User: The target is a DUF11 domain-containing protein from Balneolaceae, possibly just one domain of it: MKHLFFLTVLLLSSAAVVTAQDAAVSSELKAYLITVDENGNENATEVTEVEPGQTIEYRLTYQNNLPEGISDLTPILPIPLEMIYQEGSADPEVSKVSLTQNEQDFQEIPITREVTLQNGEVEEQVVPASEYRRLQWVIPSLQSGESITLSARAKVIEN

The starting binder is a nanobody: QVQLQESGGGLVAAGGSLRLSCAASGNIPSFNEMGWYRQAPGKERELVASITEFGLAFYADSVKGRFTISRDNAKNTVYLAMASLKPEDTAVYYCAAEADDGDGEGPPDPRGFNYWGQGTQVTVSS

Co-folded model of the target and the binder:
Amino acid sequence: MKHLFFLTVLLLSSAAVVTAQDAAVSSELKAYLITVDENGNENATEVTEVEPGQTIEYRLTYQNNLPEGISDLTPILPIPLEMIYQEGSADPEVSKVSLTQNEQDFQEIPITREVTLQNGEVEEQVVPASEYRRLQWVIPSLQSGESITLSARAKVIEN
Amino acid sequence: QVQLQESGGGLVAAGGSLRLSCAASGNIPSFNEMGWYRQAPGKERELVASITEFGLAFYADSVKGRFTISRDNAKNTVYLAMASLKPEDTAVYYCAAEADDGDGEGPPDPRGFNYWGQGTQVTVSS
């Protein structure tokens, strides 16, 4: 019984998850390589290293270890420097994102900014997903003992 | 202020192994990514390997299969295990880290490392 917490040491070496034993809310992040077989079916294989051009699906699992429910759980997924978020891939849909220049400022998507054109006119342009650095969800509630898994995909930047 | 300090460099024969360590100290932010760059004489600094807070690793083609990056988040330390070393691996190796608020030393880069160590020399003799 006192060795139940060593299960997490066998997987991805998510030290933050291991150090959070007995935490009120525990979390686990895993990365999966997405490939398509000859029949067009996707396959997911857990990985710890990646190569340019690969599509990676992150799976983030939260568990409520409290005796009561929690509300407005706000998971955050950082996008690695070497990757670009695949827009529309989040499940559930992402609530807010932050950008490379201001990673602590979460904004609802789509994000727009003003660009002054050469002729002096001002245009609103949609900020591309290549600038997203963090994804944020809002989970309205998570009951005692309940788990939820969030997912999103990113592509490793080509050389 | 944050300090990144490399250790474990030195002289080693071709085919040998070394293990580099880099520990962060000071007012340490949450590092999203930590990694290793190297610079050989007359060459530009190049990425060797990097690893996310979640343990996902990236390697340069030239070191894939020979080097292994790992990270201890509780100690804010990143390691580089180098095996099957070649004379071409001779360089100064720099620890690097990336954090949201970019208070580190080095050139600002919206998608780049913004904290840097002082470097440790690795010399591989033929």

How does it sit?

Model: Every structure and binding effect here is computed, not measured. Numbering runs sequentially along each chain, without an antibody scheme.

The binder's CDR2 lies along target residues 47–51, with Ala57 pairing backbone to backbone and Leu56 and Phe58 packing alongside. Binder Glu33, Glu98 and Phe113 gather around target Leu81, while binder Glu98, Asp100 and Lys64 form salt bridges to target Arg133, Arg134 and Glu51, respectively.

User: In CDR2, Phe58 packs against target Val50, Pro80, Glu82, Met83 and Val156. What does F58V do to predicted affinity?

Model: It lowers it sharply. Valine reaches only target Val50 and Glu82, probably leaving a largely hydrophobic pocket underfilled.

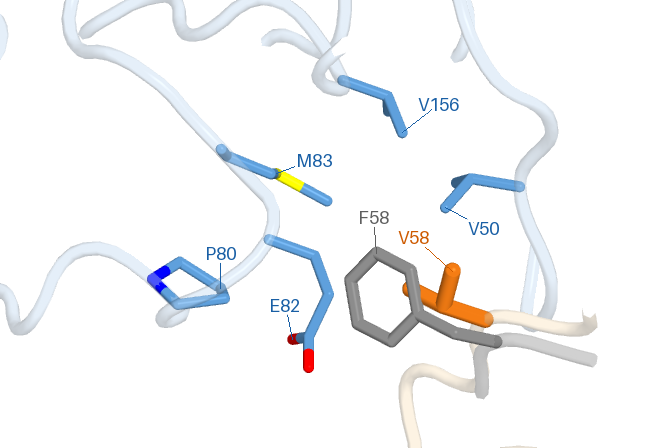
F58V near target Val50, Pro80 and Met83, with the old side chain gray, the new orange and target residues blue. These views use one predicted model apiece and draw its polar contacts as dashes; the description keeps to bonds found in a majority of the models.

User: Gly102 in CDR3 has no steady target contact. Is G102P favourable?

Model: Yes, it is predicted to be, and this mutant becomes the incumbent, the design to beat. Proline only grazes target Glu103, but binder Glu98 and Pro110 gain hydrogen bonds to target Gln101 and Arg133, while binder Asn32 loses one to target Arg134. Replacing a flexible glycine may help organize the loop.

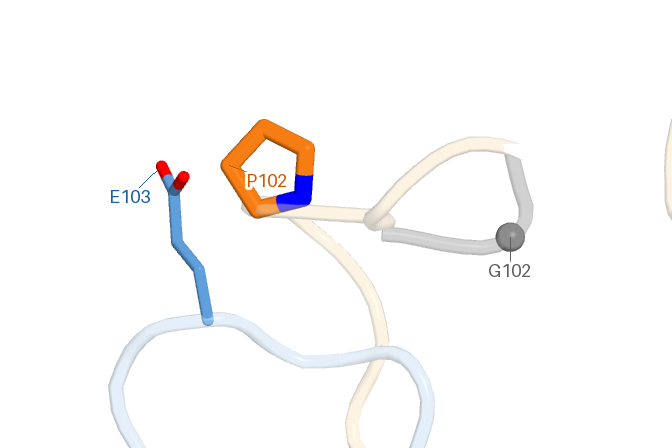
G102P near target Glu103, with the earlier binder laid onto the mutant's pose.

User: Glu53 in CDR2 has no steady contact, and Phe113 in CDR3 packs on target Leu81. If built, would E53I/F113P beat the incumbent?

Model: Most likely, by the prediction, so it takes over, retaining G102P. Ile53 packs on target Ala16, Pro113 keeps the Leu81 contact, and binder Pro107 gains target Gln101. Added hydrophobic contact or a stiffer CDR3 could explain it, but neither substitution is tested alone.

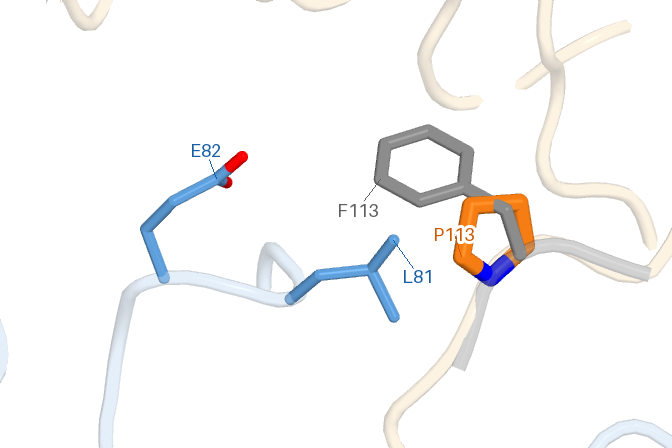
F113P beside target Leu81 and Glu82.

User: Leu56 in CDR2 nestles among target Ala31, Tyr58 and residues 47–50, and Gly112's backbone in CDR3 hydrogen-bonds to target Gln101. Would L56Y/G112Q hurt the grip?

Model: Yes, predicted binding is far weaker, and no reliable pose emerges. Tyrosine may overfill leucine's niche, or the loop may need glycine's backbone freedom.

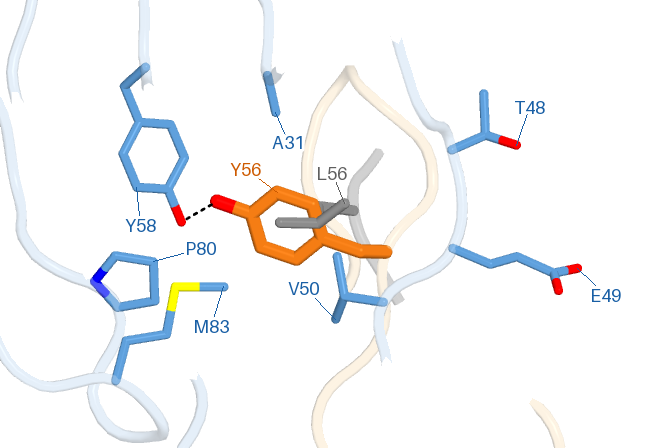
L56Y among target Ala31, Val50 and Tyr58.

User: Binder Pro102 just brushes target Glu103. What does P102F do to affinity?

Model: Nothing meaningful in the prediction, so proline stays. Phenylalanine finds no lasting contact, suggesting that the earlier gain owed more to losing glycine than to proline itself.

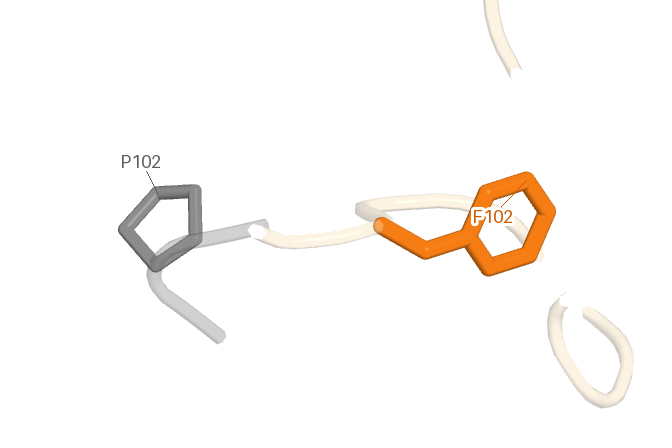
P102F, with the earlier binder laid onto the mutant's pose and no target residue close enough to draw.

User: Glu98 in CDR3 now packs on target Leu81, hydrogen-bonds to Gln101 and forms a salt bridge with Arg134. Binder Gly112 also bonds to that glutamine. Is E98H/G112N favourable?

Model: No, it is predicted to be strongly unfavourable. His98 keeps target Leu81 and bonds to Glu103, while Asn112 only skims Leu81. The salt bridge from position 98 and several contacts with target Gln101 disappear, which plausibly explains the drop.

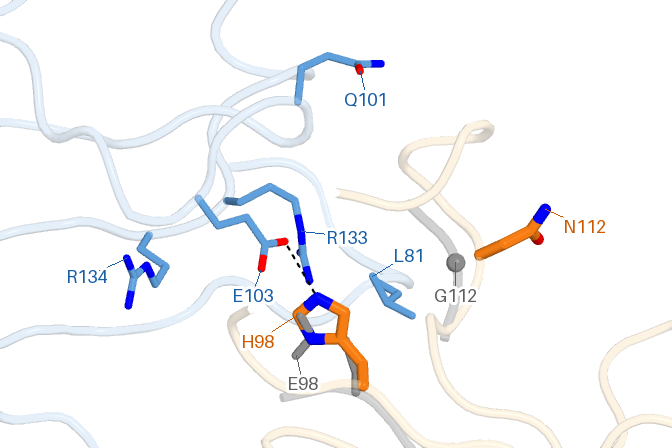
E98H/G112N near target Leu81, Gln101 and Arg134.

User: Glu33 in CDR1 packs on target Leu81 and hydrogen-bonds to its backbone, despite the like charge of target Glu82 nearby. Binder Pro107 rests on target Gln101. Would E33V/P107Q beat the incumbent?

Model: Probably not; it is predicted to fall far short, with no dependable pose. Valine's side chain cannot make that hydrogen bond, though losing proline could also loosen CDR3.

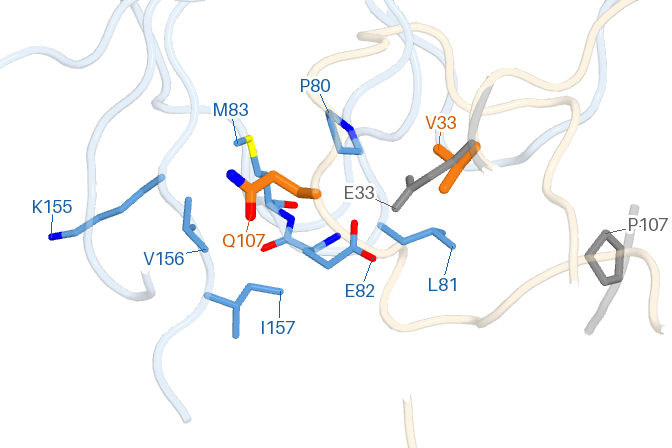
E33V/P107Q laid onto the incumbent's pose, with target Pro80, Leu81 and Glu82.

User: Arg111 in CDR3 hydrogen-bonds to target Ser130's backbone, close to the similarly charged Arg133. Would E33D/R111W, which also alters that Leu81 contact, hurt the grip?

Model: Yes, modelled binding weakens greatly, and the placement is uncertain. Aspartate keeps the charge but may be too short to reach target Leu81's backbone. Tryptophan's bulk could also contribute.

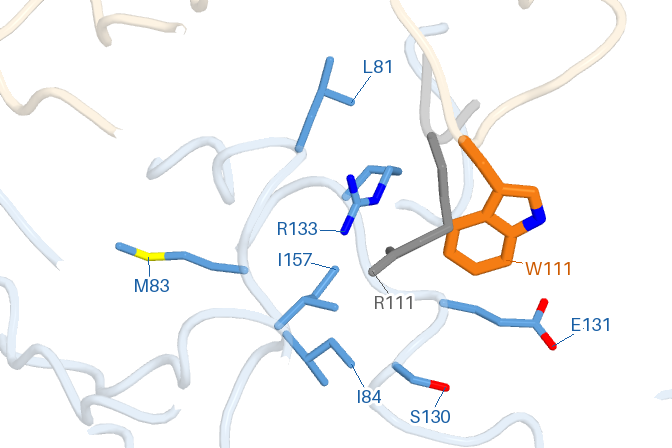
R111W near target Ile84, Ser130 and Arg133.

User: What does R111Q do alone, at that same contact with target Ser130?

Model: Predicted affinity holds steady, and the incumbent stays. Glutamine lightly touches target Leu81, Leu99, Ser130, Glu131 and Arg133. The hydrogen bond seems dispensable, perhaps because repulsion from Arg133 goes with it.

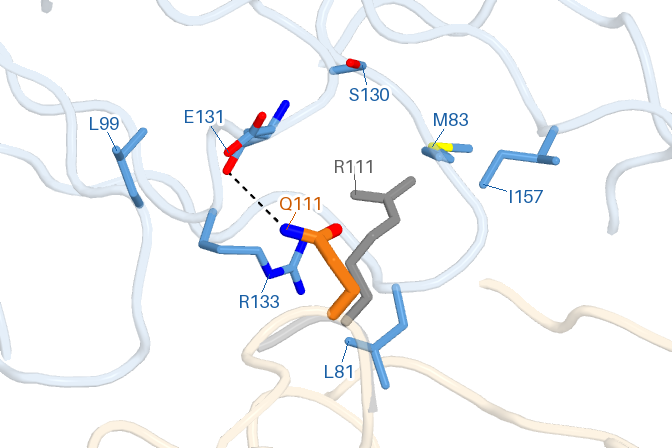
R111Q near target Leu81, Ser130 and Arg133.

User: Gly104 in CDR3 makes a backbone hydrogen bond to target Asn102. Is G104F/R111F, which also replaces the arginine at target Ser130, favourable?

Model: It is predicted to be neutral and is not kept. Phe111 packs on target Ile84, Arg133 and Ile157, while Phe104 barely reaches Gln101. The new packing may offset the lost hydrogen bonds, including binder Glu98's to target Gln101.

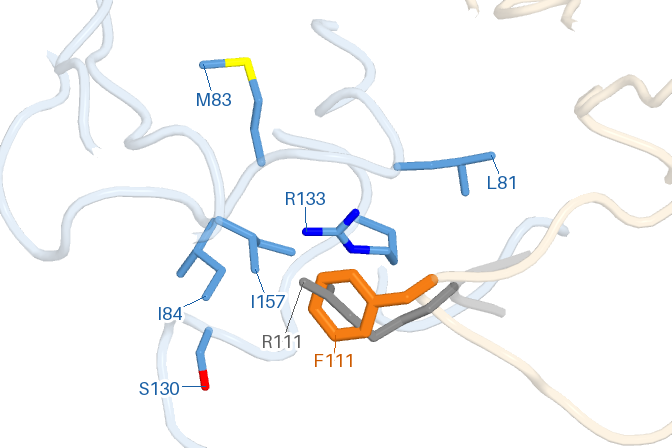
R111F beside target Ile84, Arg133 and Ile157.

User: Binder Ala57 pairs its backbone with target Thr48 and Val50, and Asn114 in CDR3 grazes target Gln101. Would A57G/N114Y beat the incumbent?

Model: Probably not; its predicted binding is weaker. Gly57 keeps the pairing and Tyr114 packs on target Gln101, but binder Glu98 loses its packing there and Gly112 its hydrogen bond. Tyrosine may displace them, or glycine may make the paired strand too flexible.

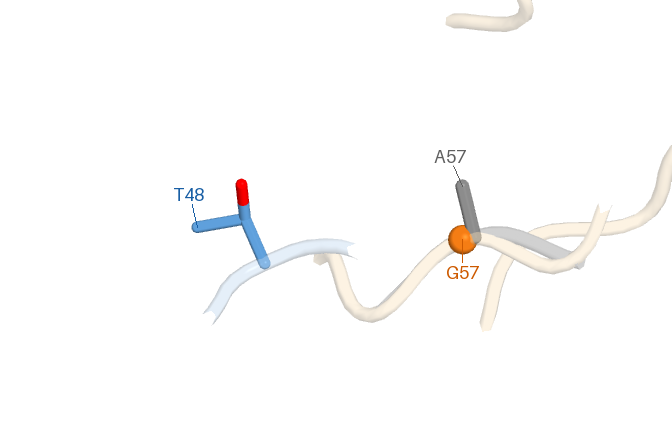
A57G beside target Thr48.

User: In CDR1, Ser30 brushes target Ala16 and Asn32 packs on target Pro78. Would S30G/N32F hurt the grip?

Model: Yes, it is expected to weaken binding. Gly30 has no steady contact, while Phe32 keeps target Pro78 and adds Arg134. Binder Gly104 and Pro107 lose their contacts with target Asn102 and Gln101, so the substitutions may disturb CDR3 indirectly.

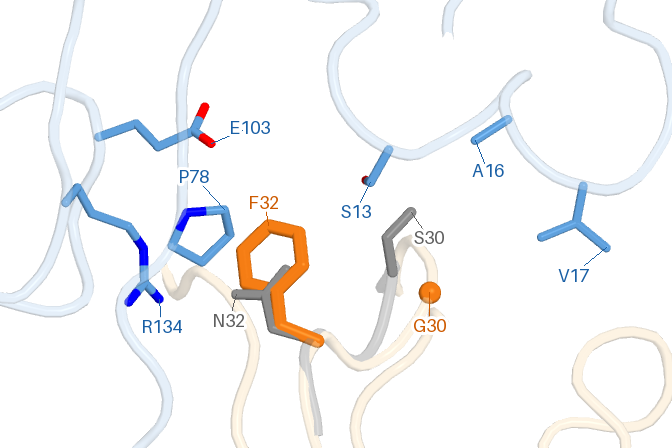
S30G/N32F near target Ala16, Pro78 and Arg134.

User: Asp100 in CDR3 forms a salt bridge with target Arg134 and lies against the acidic Glu103. Binder Glu33 bonds to target Leu81. What does E33L/D100K do to affinity?

Model: Predicted affinity plunges, leaving no trustworthy pose. Lysine would put a positive charge beside target Arg134, and leucine cannot make glutamate's hydrogen bond. All three Glu33 replacements accompany large losses, which is suggestive, though each has a partner substitution.

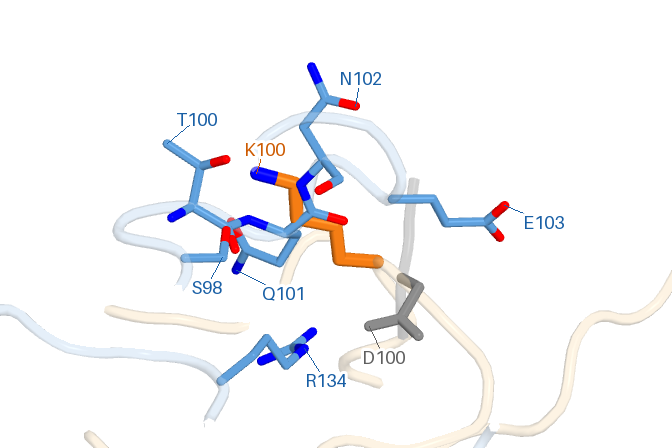
D100K laid onto the incumbent's pose, near target Glu103 and Arg134.

User: Is A57I favourable, at the binder's backbone pairing with target Thr48 and Val50?

Model: The prediction is neutral, so alanine stays. Isoleucine preserves both hydrogen bonds and picks up target Glu49, which binder Leu56 loses. The backbone appears to do most of the work here.

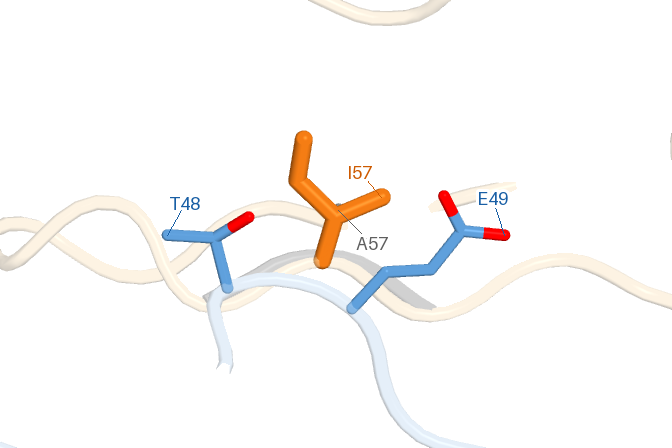
A57I beside target Thr48 and Glu49.

User: Phe54 in CDR2 packs on target Leu29. Would F54D beat the incumbent?

Model: Probably not; they are predicted to be even, so nothing changes. Aspartate still touches target Leu29. Tolerating a charge suggests that this spot is partly exposed and the ring contributes little.

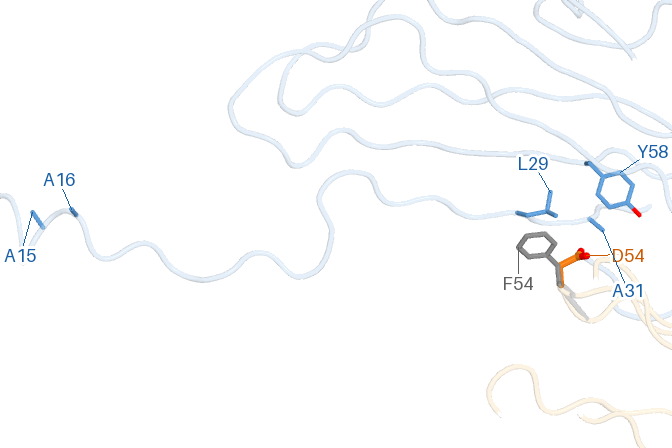
F54D near target Ala16, Leu29 and Ala31.

User: Would P102L hurt the grip, where the binder's proline skims target Glu103?

Model: No, modelled binding holds steady, and proline is retained. Like phenylalanine, leucine makes no steady contact, consistent with this position shaping the loop rather than gripping the target.

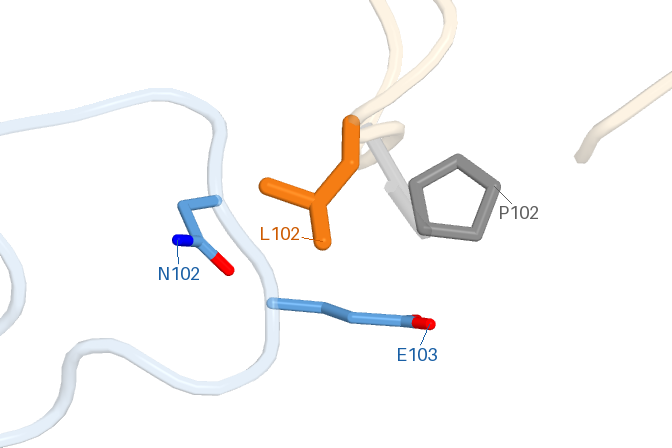
P102L near target Asn102 and Glu103.

User: Binder Asn32 packs on target Pro78, and binder Gly104 bonds to target Asn102. What does N32T/G104S do to affinity?

Model: It lowers predicted affinity. Thr32 keeps target Pro78, but Ser104 only brushes Asn102, and binder Pro107 and Pro110 lose their packing on target Gln101 and Arg133. Position 104 takes phenylalanine in a neutral pair, while both Asn32 replacements accompany losses. That casts suspicion on position 32, though the contacts don't settle it.

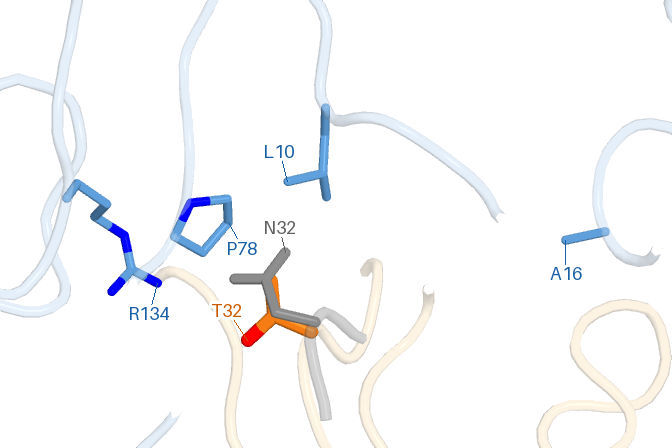
N32T near target Pro78 and Arg134.

User: Which design is best overall, and what does this target want?

Model: The best carries E53I/G102P/F113P and is predicted to bind far better than the start, with a confidently modelled interface: QVQLQESGGGLVAAGGSLRLSCAASGNIPSFNEMGWYRQAPGKERELVASITIFGLAFYADSVKGRFTISRDNAKNTVYLAMASLKPEDTAVYYCAAEADDPDGEGPPDPRGPNYWGQGTQVTVSS

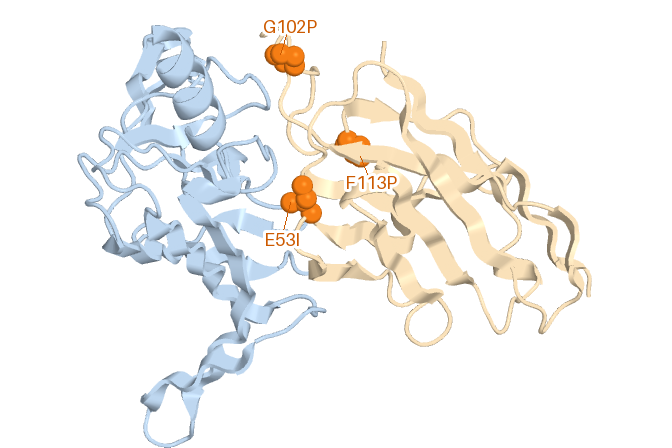
The final complex, with the target pale blue, the binder pale orange and side chains that differ from the start as orange spheres.

The predictions favour a CDR2 that pairs its backbone with target Thr48 and Val50, flanked by leucine at binder position 56 and a large hydrophobic ring at 58. Phe58 has the most direct support. They also favour keeping Glu33 at target Leu81's backbone, acidic residues at binder 98 and 100 facing target Arg134, and binder Gly112 and Asn32, although this evidence comes from paired substitutions.

The predicted gains come from replacing glycine at binder 102 and from Ile53 together with Pro113. Binder positions 54, 57 and 111 tolerate quite different side chains, without a gain. The changes to avoid are shrinking Phe58 and, less certainly, enlarging Leu56, replacing Glu33 or removing the negative charges facing target Arg134.